User: A phenylalanine near the C-terminus of ribosomal protein uL23, the first of an adjacent pair, stands out in this site. How does my three-helix minibinder meet it?

Target: MKNAHDIIIKPIITEDSMDRLADKKYTFQVAKDANKIEIAKAIEEIFDVKVAKVNTISVKGKEKRMGRYTGFRPDWKKAIVTLEGEKTIEFFDGMY

Starting binder: PSPGEMTARMVINTLWEQGKSTEESVRTMRRMIRKAKPGMSEAMIDRKIAGIRRLIAKMEAEQ

The two are predicted to dock like this:
């Protein structure tokens, strides 16, 4: 069984993903082979929240750098996770 | 560590991978807090940022 942190690799932090926070949408890089059900369960486990919806986007990691030189950036998957209810993922709880 | 600390660590690490300085990271996380919790007072945001700064220092010491 995959560990939840093997499914949820890291948050994606861009202007677009930050704008989605106002709509309770959180964007993550996830394992390429993860399905929506696995992603939702992993988010719920890691962040103690309920997930209403997961949208996935497959991203080709192809070469765009340098014109002709190919860098191998692996393909990866992006997940936009919509939370249910009023709970948020606490990225900024600095109570210590 | 608390769940909030672990989550903040994930964000801080991601920003570090992007080459962000401490001050750039703090600015970004402040914006994230404002967008996620638009009703939070500036005083409360400042307290959370103070905690984030302490966490960054702690993480730097762990390196």
């Amino acid at each position: 069984m995959k560990n939840a942190h093997d499914i949820i690799i890291k948050p994606i932090i861009t202007e677009d993903s930050m704008d989605r926070l106002a709509d309770k949408k959180y964007t993550f890089q996830v394992a390429k082979d993860a399905n929506k059900i696995e992603i939702a369960k992993a988010i719920e486990e890691i962040f103690d929240v309920k997930v209403a919806k997961v949208n996935t986007i497959s991203v080709k990691g192809k070469e765009k750098r340098m014109g002709r030189y190919t860098g191998f950036r692996p393909d990866w998957k992006k997940a936009i996770v919509t939370l249910e209810g009023e709970k948020t993922i606490e990225f900024f709880d600095g109570m210590y | 560590p608390s769940p909030g600390e672990m989550t903040a660590r994930m964000v801080i690490n991601t920003l570090w991978e992007q080459g962000k300085s401490t001050e750039e990271s703090v600015r970004t996380m402040r914006r994230m807090i404002r967008k996620a919790k638009p009703g939070m007072s500036e005083a409360m945001i400042d307290r959370k940022i103070a905690g984030i700064r302490r966490l960054i220092a702690k993480m730097e010491a762990e390196q």

Model: That is target F91, which touches binder T7, V11 and M32. The site also includes the target's oily I13, M18, F47 and F92 and acidic E15, D19 and E90. All structures and outcomes here are computational predictions, not assay results.

User: What do the binder mutations G4R, A36Q and K37Y do?

Model: Computed binding stays about level, so the start remains the working design. R4 forms a salt bridge with target D93, and Q36 hydrogen-bonds to target Y26, T88 and the I89 backbone. Y37 trades a salt bridge with target E90 for hydrogen bonds, so gains and losses may cancel.

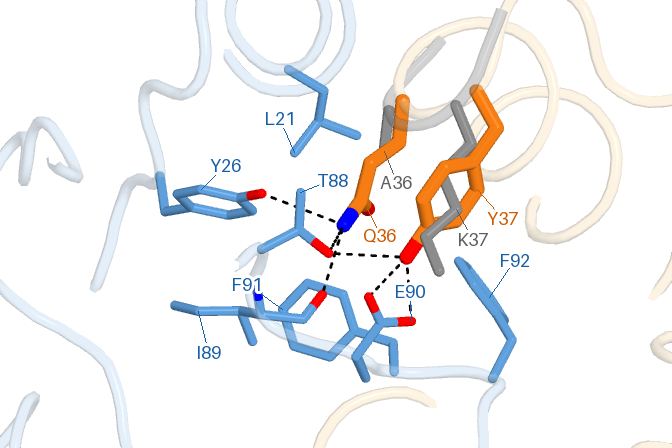
A36Q and K37Y near target Y26, T88 and E90, with old side chains gray, new ones orange and target residues blue. Throughout, dashed lines are the polar contacts of just the one model drawn; the description keeps to bonds found in a majority of the models.

User: And A36Q with G4S and M44W?

Model: Computed binding goes up, and this becomes the working design. Q36 again reaches target Y26 and I89, which alanine could not. The small hydroxyl residue S4 bonds to the backbone of target F92 and D93, while W44 lays its ring against F92, where methionine had no steady contact. Any of the three could contribute.

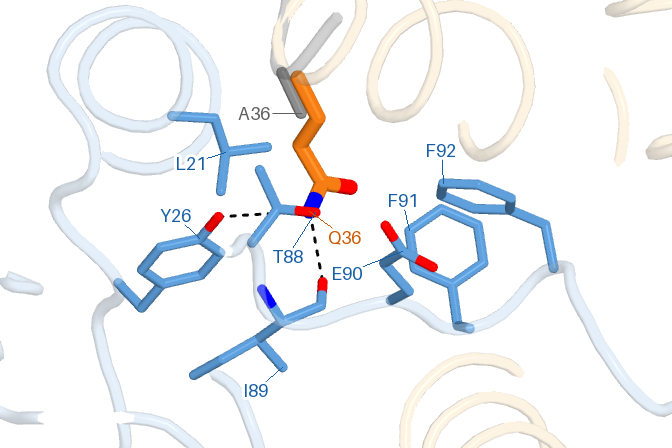
A36Q beside target L21, Y26 and I89.

User: What about S4Y, E5F, R31H and M32L?

Model: The modelled interaction gets much weaker. Y4 gives up serine's backbone bonds, H31 reduces a salt bridge with target E15 to a hydrogen bond, and L32 loses target L21. F5 rests against target G94, apparently little compensation.

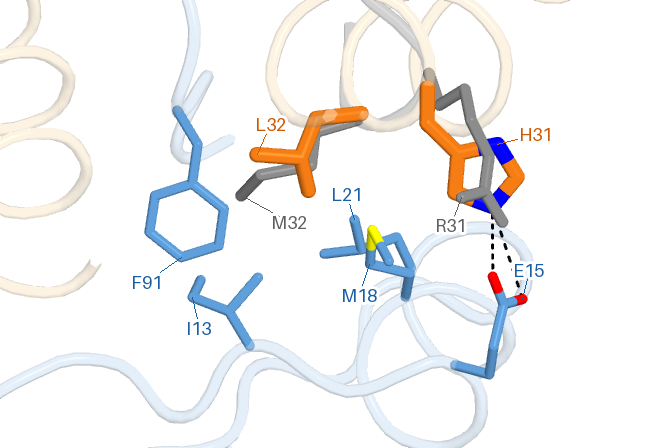
M32L and R31H near target E15, M18 and L21.

User: How does the trial of L15A, K35Q and I52V fare?

Model: Computed binding drops sharply. A15 is too short to hold target I13, and neutral Q35 loses the salt bridge with target D19. V52 shifts from target F91 to F92 and M95. Uncovering oily I13 may be part of the cost.

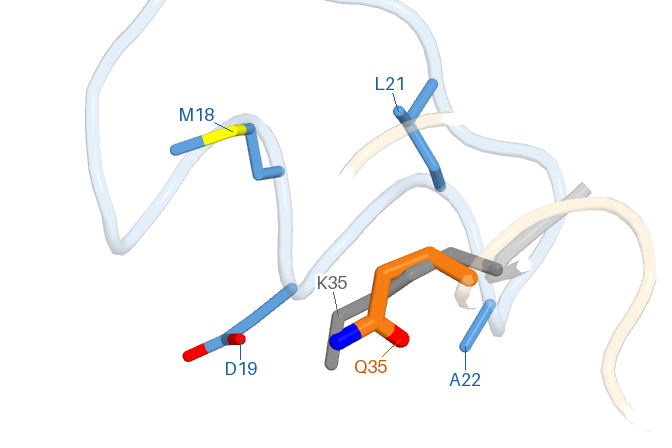
K35Q beside target M18 and D19.

User: What follows from M6F, L15F, K48Y and L55I?

Model: They are expected to hurt badly. F6 finds target H5 and I46, and F15 keeps target I13. Y48 exchanges a salt bridge with target D93 for backbone hydrogen bonds, and I55 lets go of target M95. Binder M32 and I33 both leave target F91, so the added rings may disturb the central fit.

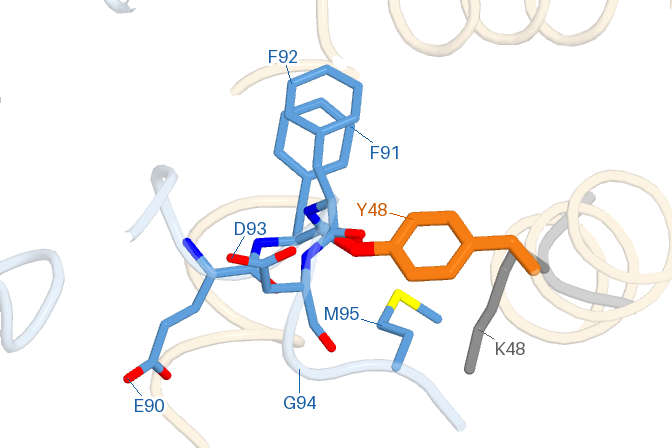
K48Y along target F91, F92 and D93.

User: And A8L with K48H?

Model: Computed binding goes down. L8 moves from target F91 to F92, and H48 loses the salt bridge to target D93. Several helix 2 residues also slip off F91, suggesting a poorer fit there.

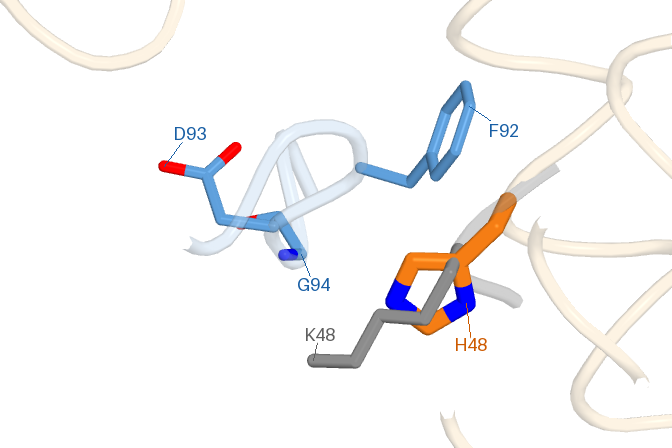
K48H near target F92, D93 and G94.

User: What happens with T7Y and K35A?

Model: The modelled interaction gets stronger, and both mutations enter the working design. Threonine touched target F47, E90 and F91; tyrosine spans target Y26, F28, F47, I89 and F91, a largely aromatic pocket suited to a ring. That plausibly outweighs A35 losing the bridge to target D19, though neither mutation is tested alone.

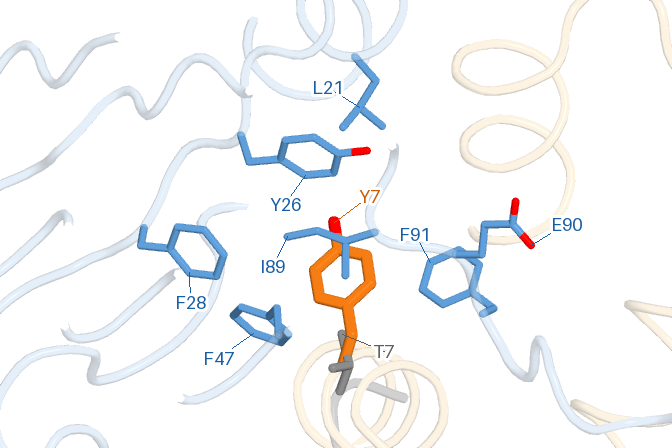
T7Y among target Y26, F28, F47, I89 and F91.

User: How about T14Y, K37H and L55E?

Model: These are expected to hurt. Y14 extends from target I13 to P11 and I12, but binder L15 loses I13. H37 keeps only a hydrogen bond in place of the salt bridge with target E90. E55 puts a charge against oily target F92, probably a poor match.

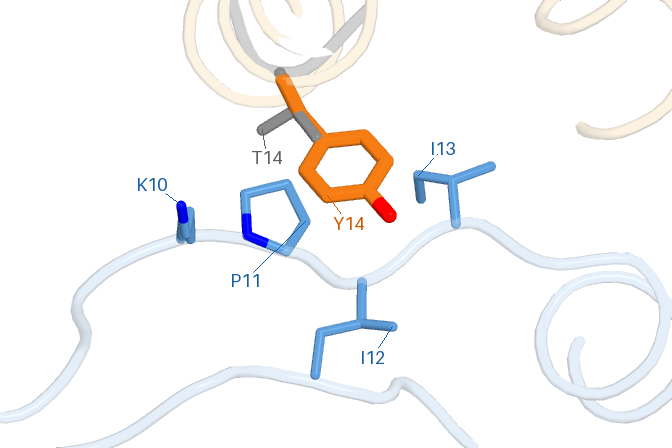
T14Y beside target P11, I12 and I13.

User: What of E5R, Y7H, Q18T and A35Y?

Model: Computed binding falls steeply. The smaller, more polar H7 no longer reaches target Y26, F28 or I89, which may leave the pocket underfilled. R5 loses target F92, and T18 loses a faint touch on target I13. Y35 gains target M18, L21 and D19 without rescuing the design.

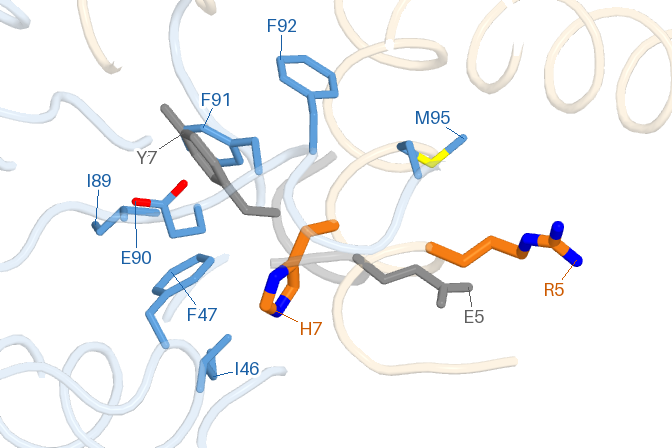
Y7H and E5R near target F47, F91, F92 and M95.

User: And S4H, Y7V, R31W and G51F?

Model: The modelled interaction is far weaker. V7 misses target Y26 and F28, H4 loses serine's hydrogen bonds, and W31 cannot form arginine's salt bridges with target E15 and D19. F51 only grazes target F91, so the extra bulk seems to buy little.

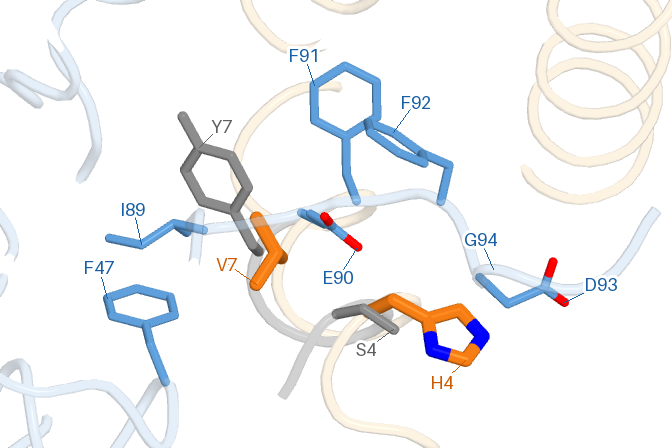
Y7V and S4H near target F47, F91 and D93.

User: What do P3H, R31M, Q36E and K37D give?

Model: Computed binding goes down a long way. H3 adds contacts around target F47, and E36 keeps the bond to target Y26. However, M31 and D37 forfeit the salt bridges to target E15, D19 and E90. Removing two positive charges and adding two negative ones probably suits this acidic surface poorly.

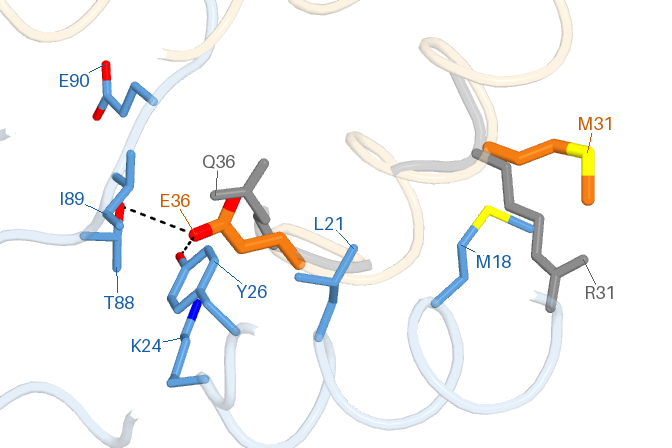
Q36E and R31M near target M18, Y26 and T88.

User: How do S4N, M32F and K48L compare?

Model: The modelled interaction weakens. F32 adds target I13, and L48 swaps a bond to the target F92 backbone for contact with F92 and Y96. N4 replaces serine's bonds to target F92 and D93 with one to the E90 backbone. The extra oily contact may not repay the lost polar ones.

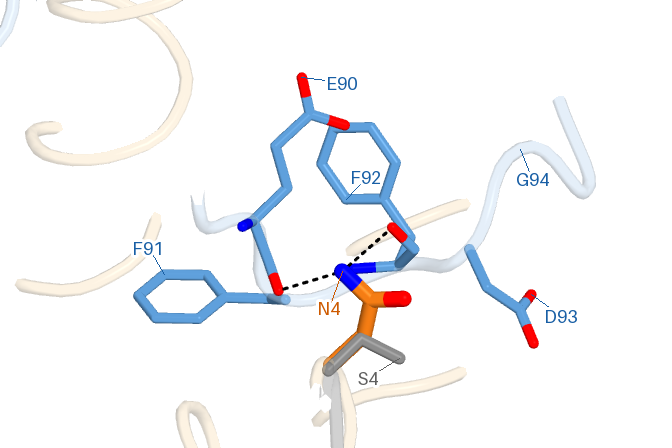
S4N along target E90 to G94.

User: And E5Q, A8G, Q36A and K37G?

Model: Computed binding declines. Q5 keeps target F92, but A36 loses target Y26 and G37 loses target E90. G8 gains a backbone hydrogen bond with target F91 while shedding its side-chain contact, and glycine may also loosen the helix.

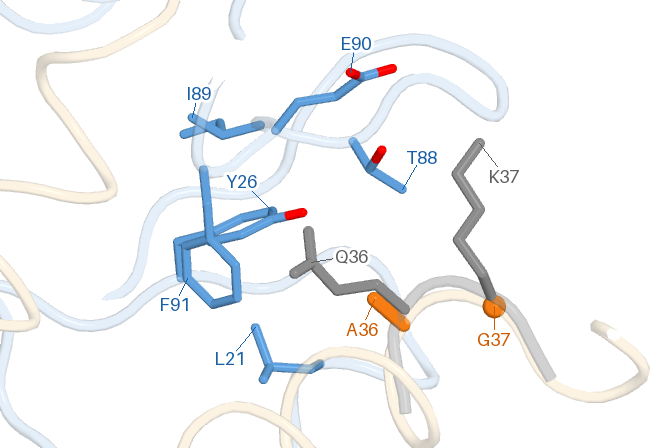
Q36A and K37G near target Y26 and E90.

User: What about A8L, V11I, K37Y and K48H together?

Model: They are expected to help, and all four join the working design. Y37 gives up the salt bridge but hydrogen-bonds to target E90 and the F91 backbone, its ring meeting F91, F92 and M95. L8 stays on target F91, I11 narrows its contacts to target I13, and H48 leans on target F92. A8L with K48H lowered computed binding earlier, and K37Y appeared in a level trial, so context evidently matters.

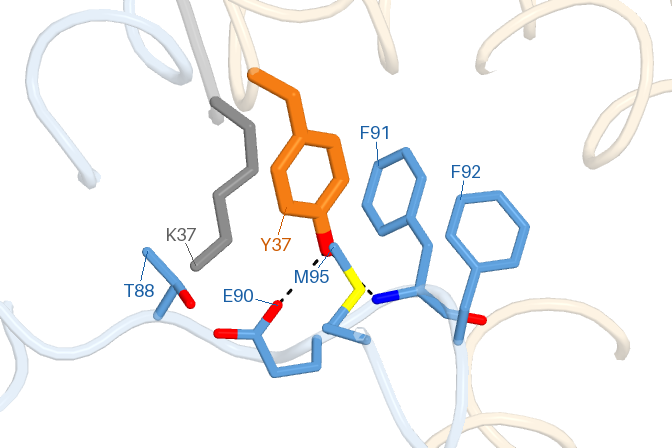
K37Y beside target E90, F91, F92 and M95.

User: What comes of S2D and W44I?

Model: The modelled interaction gets much weaker. I44 loses all of tryptophan's contacts with target F92, M95 and Y96, presumably for lack of reach. D2 loses the hydrogen bond to target D93 and may repel that acid.

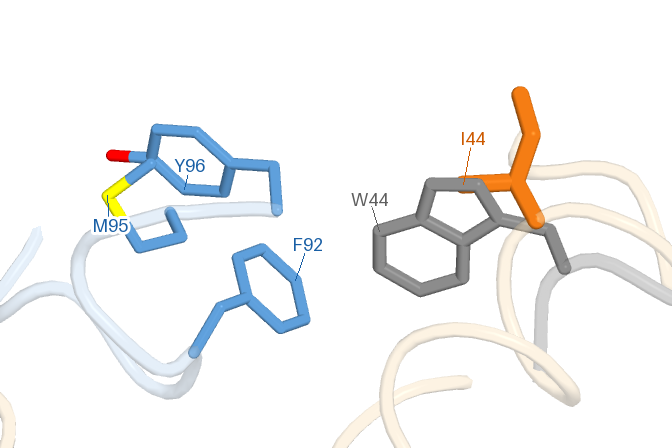
W44I near target F92, M95 and Y96.

User: And L8Q, R31K and Q36L?

Model: These are expected to hurt considerably. Q8 keeps target F91 and bonds to its backbone. K31 retains the bridge to target E15 but loses D19 and M18, suggesting that charge alone cannot replace arginine's reach. L36 cannot make glutamine's hydrogen bonds to target Y26 and I89.

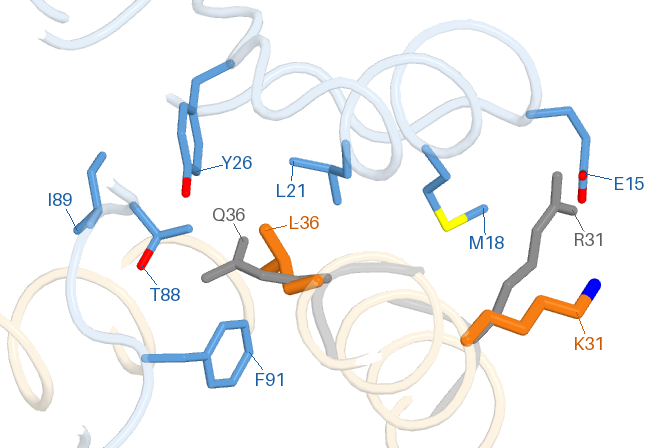
Q36L and R31K near target E15, M18, Y26 and I89.

User: How do P3S, S4R, A35K and Q36N turn out?

Model: Computed binding goes down markedly. S3 adds a bond to the target F47 backbone, and K35 restores the bridge to target D19. But R4 loses serine's bonds to target E90 and D93, and the shorter N36 keeps target Y26 while losing T88, I89 and F91.

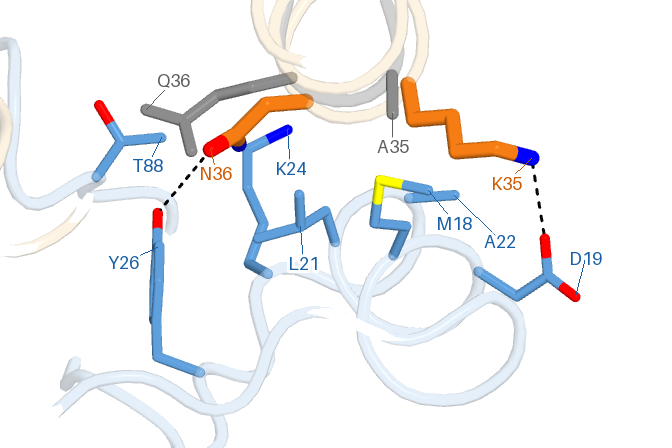
Q36N and A35K near target D19, L21 and Y26.

User: Which design is best overall?

Model: The one carrying G4S, T7Y, A8L, V11I, K35A, A36Q, K37Y, M44W and K48H. Its computed binding is far above the start's, and its interface is predicted with confidence.

Final binder: PSPSEMYLRMIINTLWEQGKSTEESVRTMRRMIRAQYPGMSEAWIDRHIAGIRRLIAKMEAEQ

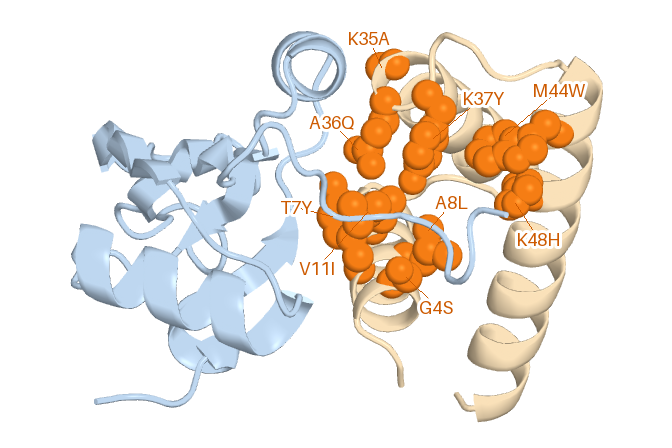
The final complex, with the target pale blue, the binder pale orange and side chains that differ from the start as orange spheres.

User: So what does this target want?

Model: Mutations came in groups, so individual preferences are inferences. The predictions favor surrounding target F91 and F92 with oily and aromatic binder side chains: tyrosine at 7 reaching into the Y26, F28 and F47 pocket, methionine at 32, tyrosine at 37 and tryptophan at 44. Binder I11, T14 and L15 cover target I13.

Around that core, they favor a small hydrogen-bonding serine at 4, glutamine at 36 for target Y26 and the I89 backbone, and arginine at 31 for target E15 and D19. The salt bridge from binder position 35 appears dispensable. They disfavor shrinking 7, 15, 36 or 44, enlarging 4, replacing R31, and placing acids near target E90 and D93.